Mutations in a nanobody designed against a Bacillales STAS-like domain-containing protein

The target was a STAS-like domain-containing protein from Bacillales, with the sequence: MDGRLLIVKDEVDSISFNRDGDVIFDLIFSAFKRNEKVIVSFEDIYAVNTSFVNSAFIELLEFFSFEEIMKNLKFINSTKQINSTIIKRFKTEVAEKEKLQTT

The starting nanobody, numbered sequentially rather than by an antibody scheme, was: EVQLVESGGGLVQPGGSLRLSCAASGRTSSIYGMAWFRQAPGQEREFVAGIIGSGGITLYADSVRGRFTNSRDNSKNTLYLQMNSLRAEDTAVYYCAADTDEGGFFIEGPDAYDYWGQGTLVTVSS

Here is the predicted structure of the unmutated complex.
């Protein structure tokens, strides 16, 4: 299988706790270490908060470049709210990391 | 560099069938996923169907699920869209798109795809 399908609603019961994002992060991290791509499905999920997005996806920037993440992480069954939240958090965090490196 | 060429468009009656092909050439080994989009006059491009990886994951827009079948022949670097039970609302220019290492995050959005064909017109009319 060229990519691993990860259905968020099947892996966590809620997104009320930061550990829900940590579960998703661990699955993605393990797949990336095996040189596998991950396709994340937000089936039956219509919004996410920034705490979940940070724990699940943004923390990947501590271990992989933004280019590597964009290449290997894809999303399906998403909403405009979810897409906007993910994009804003990645762009903000990448900009902050580059700012700290140049100052 | 990847080039995509669509074919198979044409005029068909409602309830009819049509098969679209998209031939990929160039650095085709870098293609991770391929998709069909369509655009009716005055409308935004709309996701129709996609195949990701070596063909293990297929996606369909709700409006075409059960009527259209997307398939990929990796040996020929060709994407196919079998369209059955065609309706007037399926009339559009159909575009083939390819996702390589330069694509975006969201597979059902056009931003995920780096390369696009010129399109092939499908007209469903009595």
């Amino acid at each position: 299988m060229d990519g691993r399908l990860l259905i968020v609603k099947d892996e966590v019961d809620s997104i009320s706790f930061n550990r829900d994002g940590d579960v998703i992060f661990d699955l993605i991290f393990s797949a990336f270490k095996r040189n596998e791509k991950v396709i994340v499905s937000f089936e039956d999920i219509y919004a996410v908060n920034t705490s979940f997005v940070n724990s699940a996806f943004i923390e990947l920037l501590e271990f992989f470049s933004f280019e590597e993440i964009m290449k290997n992480l894809k999303f399906i069954n998403s909403t405009k709210q979810i897409n906007s939240t993910i994009i804003k958090r990645f762009k903000t965090e990448v900009a902050e990391k580059e700012k700290l490196q140049t100052t | 560099e990847v080039q995509l060429v669509e074919s198979g468009g044409g005029l068909v009656q409602p309830g009819g069938s049509l098969r679209l092909s998209c031939a990929a050439s160039g650095r085709t080994s870098s293609i991770y996923g391929m998709a069909w989009f369509r655009q009716a006059p005055g409308q935004e491009r709309e996701f129709v169907a996609g195949i990701i990886g070596s063909g293990g994951i297929t996606l369909y827009a709700d409006s075409v699920r059960g009527r259209f079948t997307n398939s990929r022949d990796n040996s020929k670097n060709t994407l196919y869209l079998q369209m059955n039970s065609l309706r007037a609302e399926d009339t559009a220019v159909y575009y083939c798109a390819a996702d390589t290492d330069e694509g975006g995050f969201f597979i059902e959005g056009p931003d995920a795809y780096d390369y696009w064909g010129q399109g092939t017109l499908v007209t469903v009319s009595s």

All structures and binding effects described here were computed, and none was measured.

Ile57Met in the binder produced looser predicted binding than the parent, here the starting design. Ile57, in CDR2, had rested against target Ile39, whereas the mutant could not be placed reliably. Flexible methionine may have filled this hydrophobic spot less well.

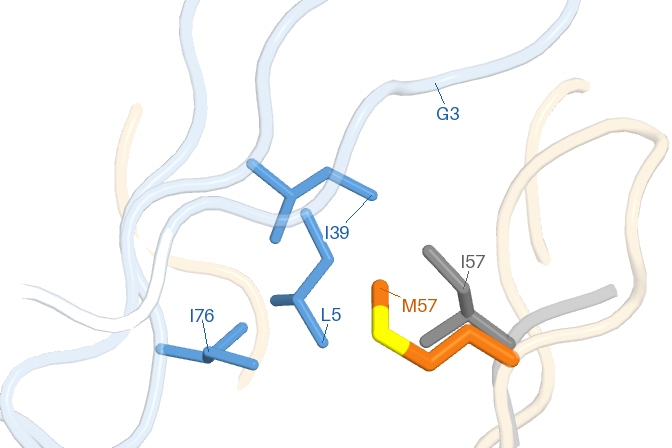
Ile57Met near target Gly3, Leu5, Ile39 and Ile76, with the old side chain in gray, the new in orange and target residues in blue. In every panel, a dashed line is a polar contact in that particular model; the text counts only contacts that most of the models share.

After Tyr32Arg and Ile107Asp, the binder showed a predicted loss in affinity, and its position became uncertain. Tyr32, in CDR1, had lain against target Lys37. Ile107, in CDR3, had contacted target Lys74 and Ile76 and formed a backbone hydrogen bond with Phe75. Either a positive charge beside Lys37 or a carboxylate beside Ile76 could have been responsible.

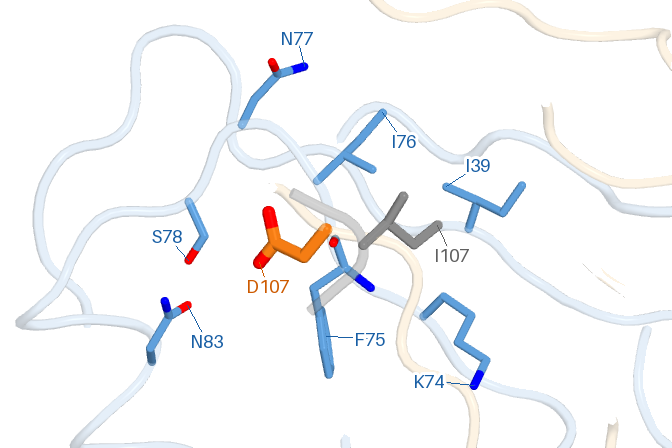
Ile107Asp, laid onto the parent's pose, near target Lys74, Phe75 and Ile76.

The predicted consequence of Ser54Asn and Ile57Tyr was preserved binding, and the parent was retained. Asparagine kept the serine's hydrogen bond from CDR2 to target Asp2, while tyrosine exchanged contact with target Ile39 for Leu5 and Ile76. This patch apparently had room for an aromatic ring.

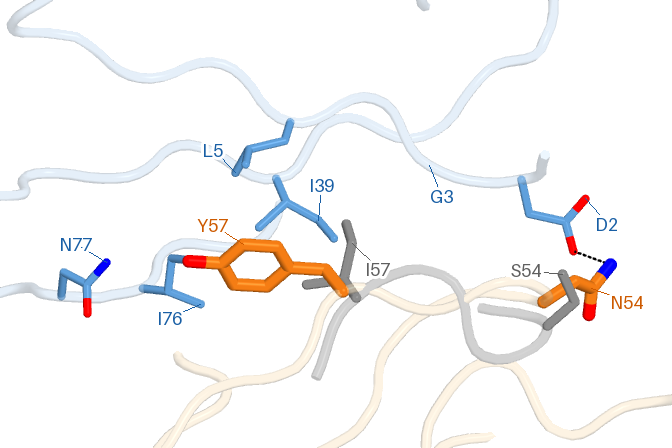
Ser54Asn and Ile57Tyr near target Asp2, Leu5, Ile39 and Ile76.

The mutant carrying Phe105Gly and Ile107Glu was predicted to bind less tightly than the parent, with no dependable model of the complex. Phe105, in CDR3, had sat among target Phe66, Ile69, Met70, Leu73, Phe75 and Phe90, its backbone hydrogen-bonded to that of Phe75. Glycine would leave this hydrophobic pocket empty, and glutamate would put a charge beside target Ile76, but their effects were not separated.

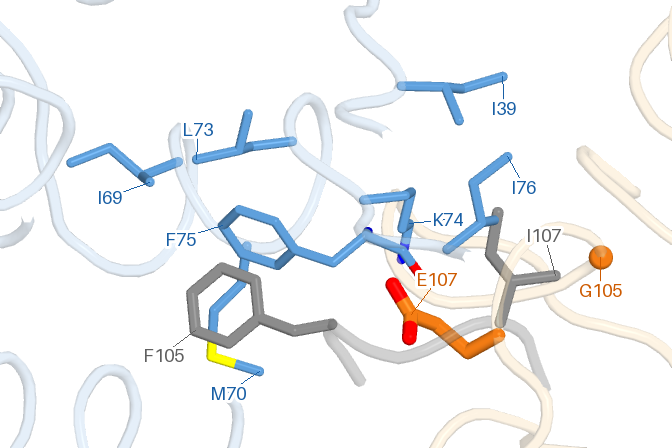
Phe105Gly and Ile107Glu, laid onto the parent's pose, near target Met70, Leu73, Phe75 and Ile76.

The computed effect of Phe105Ile and Phe106Met on affinity was detrimental. Phe106, beside the pocket-filling Phe105, had covered target Phe75, Asn83, Ile86 and Ile87. Both replacements were hydrophobic, yet no clear binding mode emerged, suggesting that ring size or shape mattered at one or both positions.

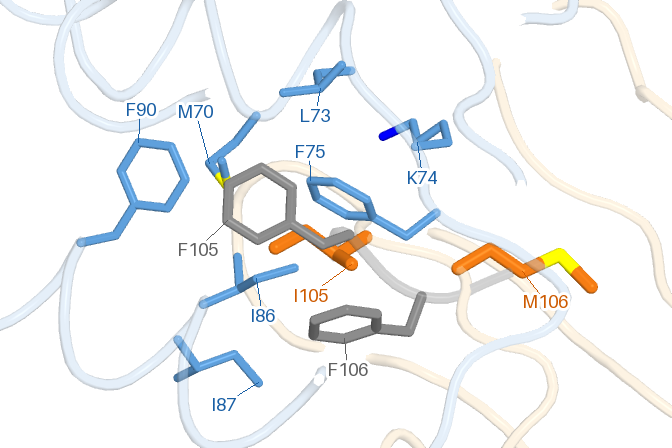
Phe105Ile and Phe106Met near target Met70, Phe75, Ile86, Ile87 and Phe90.

With Tyr32His and Phe106Leu, predicted binding deteriorated and the mutant's placement was doubtful. Histidine offered target Lys37 a smaller, more polar ring, and leucine offered less surface to target Phe75, Ile86 and Ile87. Either could have loosened the fit.

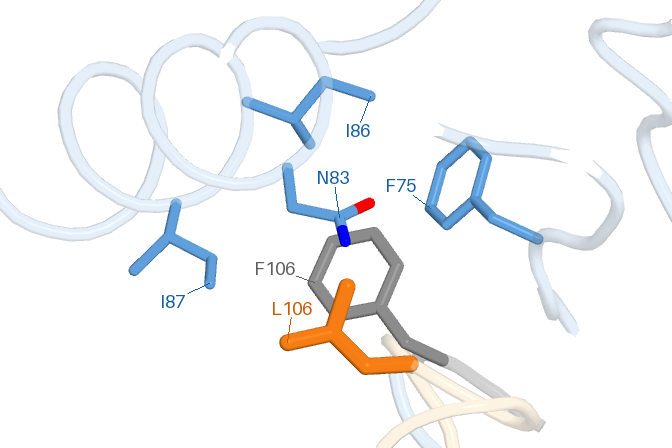
Phe106Leu near target Phe75, Asn83, Ile86 and Ile87.

Gly109Glu in CDR3 produced tighter predicted binding, and this mutant became the parent. Glycine had made no lasting target contact, and glutamate only grazed target Asn83. Binder Glu102 also came near the like-charged target Glu67, so the contacts did not readily explain the gain.

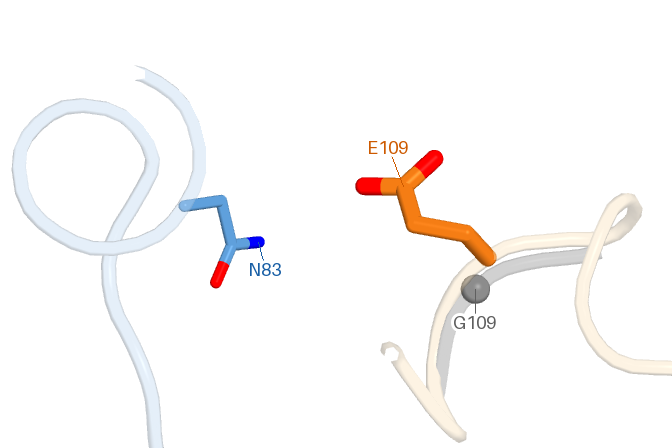
Gly109Glu beside target Asn83.

After Tyr32Trp and Asp99Gly, the binder showed a large predicted loss in affinity and could not be positioned with confidence. In the new parent, Tyr32 lay against target Gly3, Lys37 and Ile39, and Asp99 in CDR3 formed a salt bridge with target Lys74. Glycine removed that charge pairing, and tryptophan may also have been too bulky.

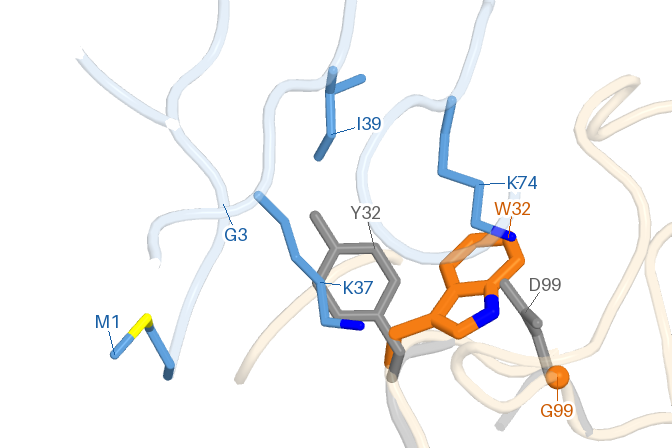
Tyr32Trp and Asp99Gly, laid onto the parent's pose, near target Gly3, Lys37, Ile39 and Lys74.

The expected consequence of Tyr32Lys and Phe106Ile was weakened binding, again without a trustworthy pose. Lysine replaced the ring beside target Lys37 with a like charge, and isoleucine removed the ring against target Phe75, Ile86 and Ile87. The result was consistent with a preference for aromatic side chains, without showing which position mattered more.

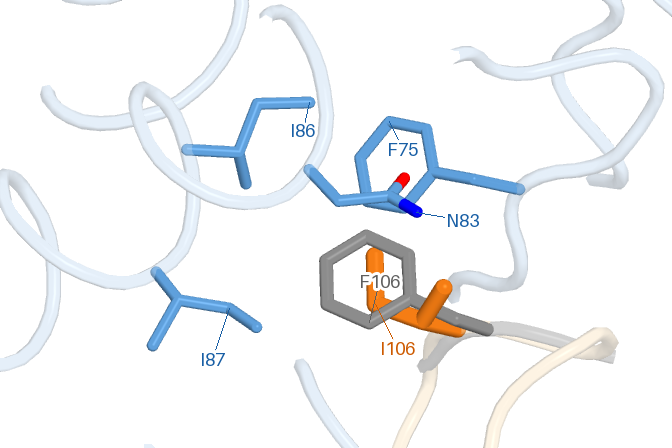
Phe106Ile near target Phe75, Asn83, Ile86 and Ile87.

The mutant carrying Tyr32Phe and Ile107Val was predicted to bind more tightly than the parent and replaced it. Phe32 still contacted target Gly3, Lys37 and Ile39, so the hydroxyl seemed dispensable. Val107 lost contact with target Lys74 but kept Ile76 and the backbone bond to Phe75. Elsewhere, binder Glu108 gained a hydrogen bond to the backbone of target Asn77, and binder Glu102 no longer approached target Glu67. These adjustments may have helped, although neither mutation could be credited alone.

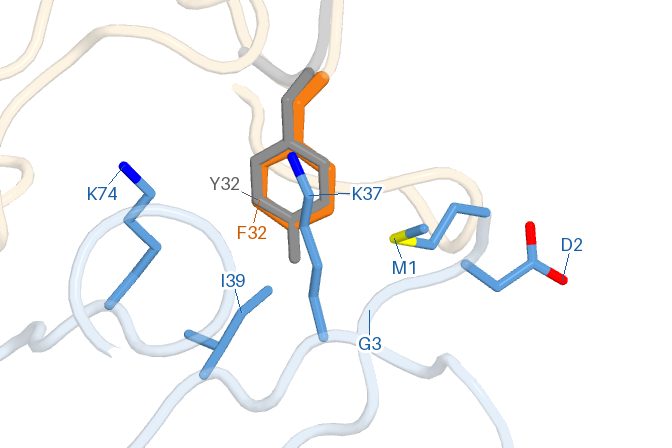
Tyr32Phe near target Gly3, Lys37, Ile39 and Lys74.

The computed effect of Asp101Gly and Glu108Asn, both in CDR3, was strongly beneficial, and both were carried forward. Position 101 gave up a salt bridge with target Lys37 and merely brushed Lys71. Position 108 traded its bond to the backbone of target Asn77 for hydrogen bonds to the Ser78 backbone and to Asn83. Binder Glu109 now also lay against Asn83 and hydrogen-bonded to it. An amide, able both to donate and to accept hydrogen bonds, plausibly suited this polar patch, but the flexibility of glycine may also have contributed.

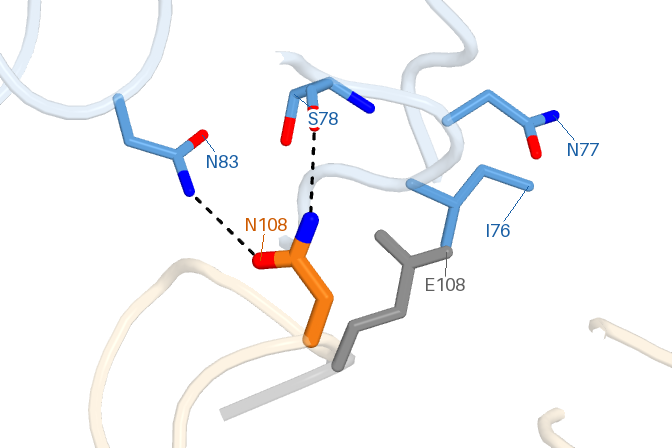
Glu108Asn near target Asn77, Ser78 and Asn83.

With Gly55Glu, predicted binding held steady, and the mutation was not kept. Neither residue at this CDR2 position made persistent contact with the target, which probably explained the indifference to an added charge.

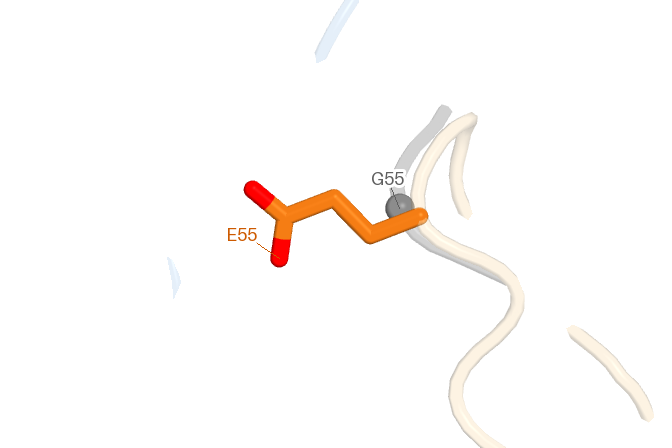
Gly55Glu, with no target residue close enough to be drawn.

Gly33Ala in CDR1, together with Ala112Gly and Asp114Asn in CDR3, produced tighter predicted binding and gave the next parent. None of the new residues engaged the target consistently, and a faint contact between Ala112 and target Lys74 disappeared. Binder Ile52, however, gained contact with Lys74. The benefit may have arisen indirectly through loop shape and could not be assigned to one mutation.

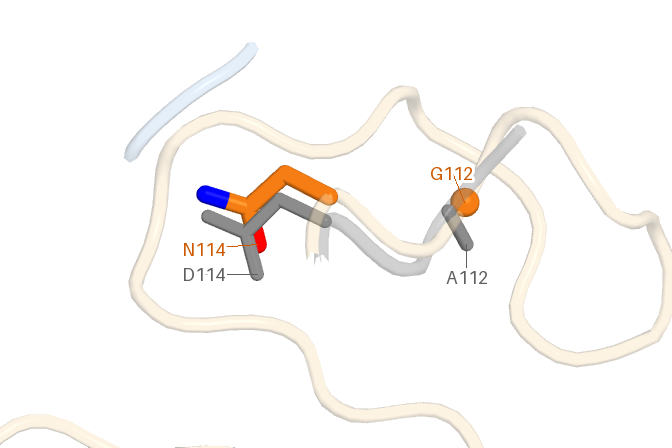
Ala112Gly and Asp114Asn, with no target residue close enough to be drawn.

After Gly104Ala, Phe105Tyr and Glu109Asp, the binder showed a large predicted loss in affinity, leaving no credible pose. Gly104 had made a backbone hydrogen bond to target Lys74, Phe105 had filled the hydrophobic pocket, now including target Ile87, and Glu109 had bonded to target Asn83. An added methyl group, a buried hydroxyl or a shortened reach to Asn83 could each have been costly.

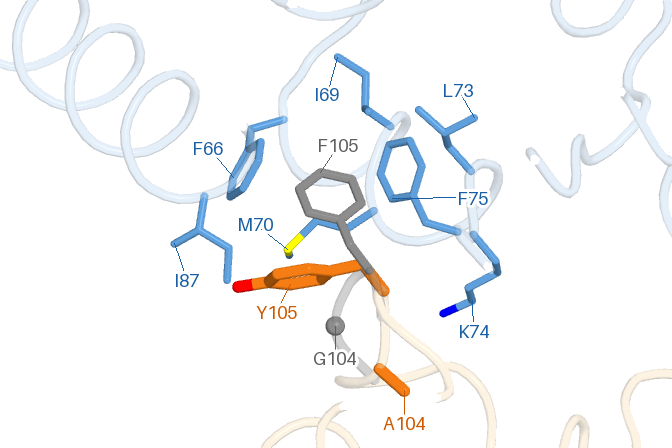
Gly104Ala and Phe105Tyr near target Phe66, Met70, Leu73, Lys74 and Phe75.

The predicted consequence of Gly104Ser alone was greatly weakened binding. The backbone hydrogen bond to target Lys74 gave way to a marginal contact. Even a small side chain seemed unwelcome, perhaps because the loop needed a conformation most accessible to glycine.

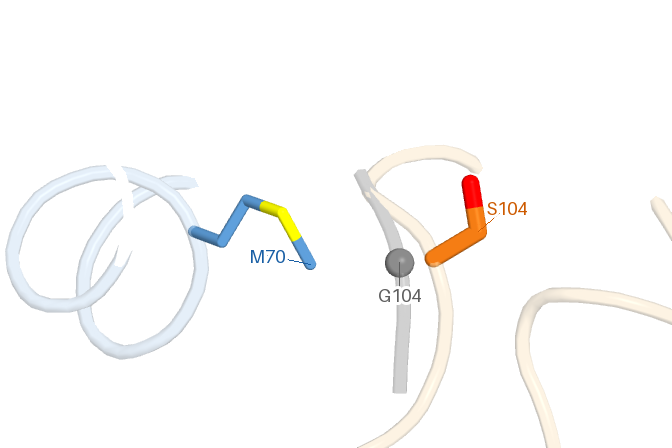
Gly104Ser near target Met70.

The Gly104Glu mutant was predicted to bind far less tightly than the parent. Glutamate lost the bond to target Lys74 and only skimmed Phe75. The binder shifted, separating its Phe32, Ile52 and Ile57 from target Gly3, Lys74 and Leu5, respectively. As with serine, a side chain here appeared incompatible with the close approach of the loop.

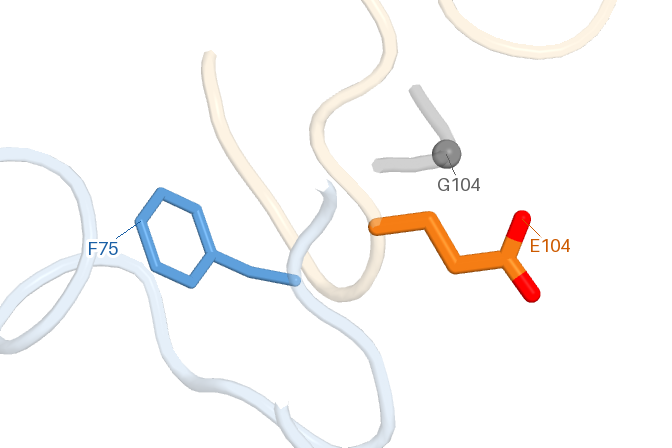
Gly104Glu near target Phe75, with the parent laid onto the new pose.

The best design carried Tyr32Phe, Gly33Ala, Asp101Gly, Ile107Val, Glu108Asn, Gly109Glu, Ala112Gly and Asp114Asn. Its interface was modelled with confidence, and it was predicted to bind far better than the starting design. Its sequence was: EVQLVESGGGLVQPGGSLRLSCAASGRTSSIFAMAWFRQAPGQEREFVAGIIGSGGITLYADSVRGRFTNSRDNSKNTLYLQMNSLRAEDTAVYYCAADTGEGGFFVNEPDGYNYWGQGTLVTVSS

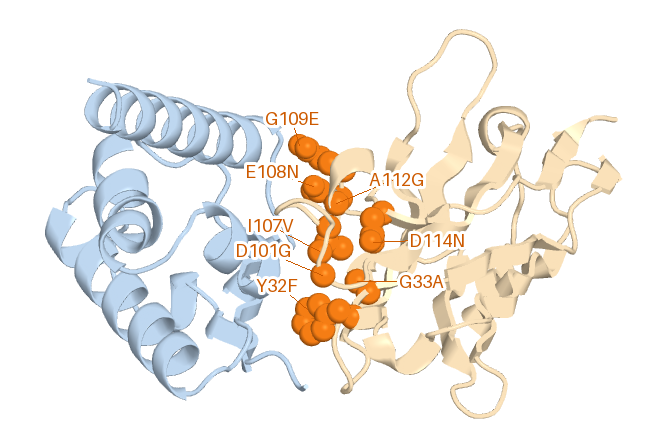
The final complex, with the target in pale blue, the binder in pale orange and side chains that differ from the start as orange spheres.

Overall, the predictions favored a binder whose CDR3 ran along the target strand at Lys74 to Ile76, with backbone hydrogen bonds from Gly103, Gly104, Phe105 and Val107. They favored phenylalanine at binder positions 105 and 106 for the hydrophobic surface between that strand and the helices, a small branched hydrophobic residue at 107, and Asn108 and Glu109 for the polar patch around target Asn83. Binder Asp99 paired with target Lys74, and Phe32 lay against target Lys37 and Ile39. In CDR2, Ile52, Ile57 and Leu59 covered target Ile39, Leu5 and Ile76, while serine or asparagine at 54 bonded to target Asp2.

The predictions most clearly disfavored a side chain at binder position 104, and also disfavored methionine at 57. Less certainly, because these mutations were made only in combination, they argued against replacing either CDR3 phenylalanine, removing Asp99, or placing an acid at 107 or a basic or bulkier residue at 32.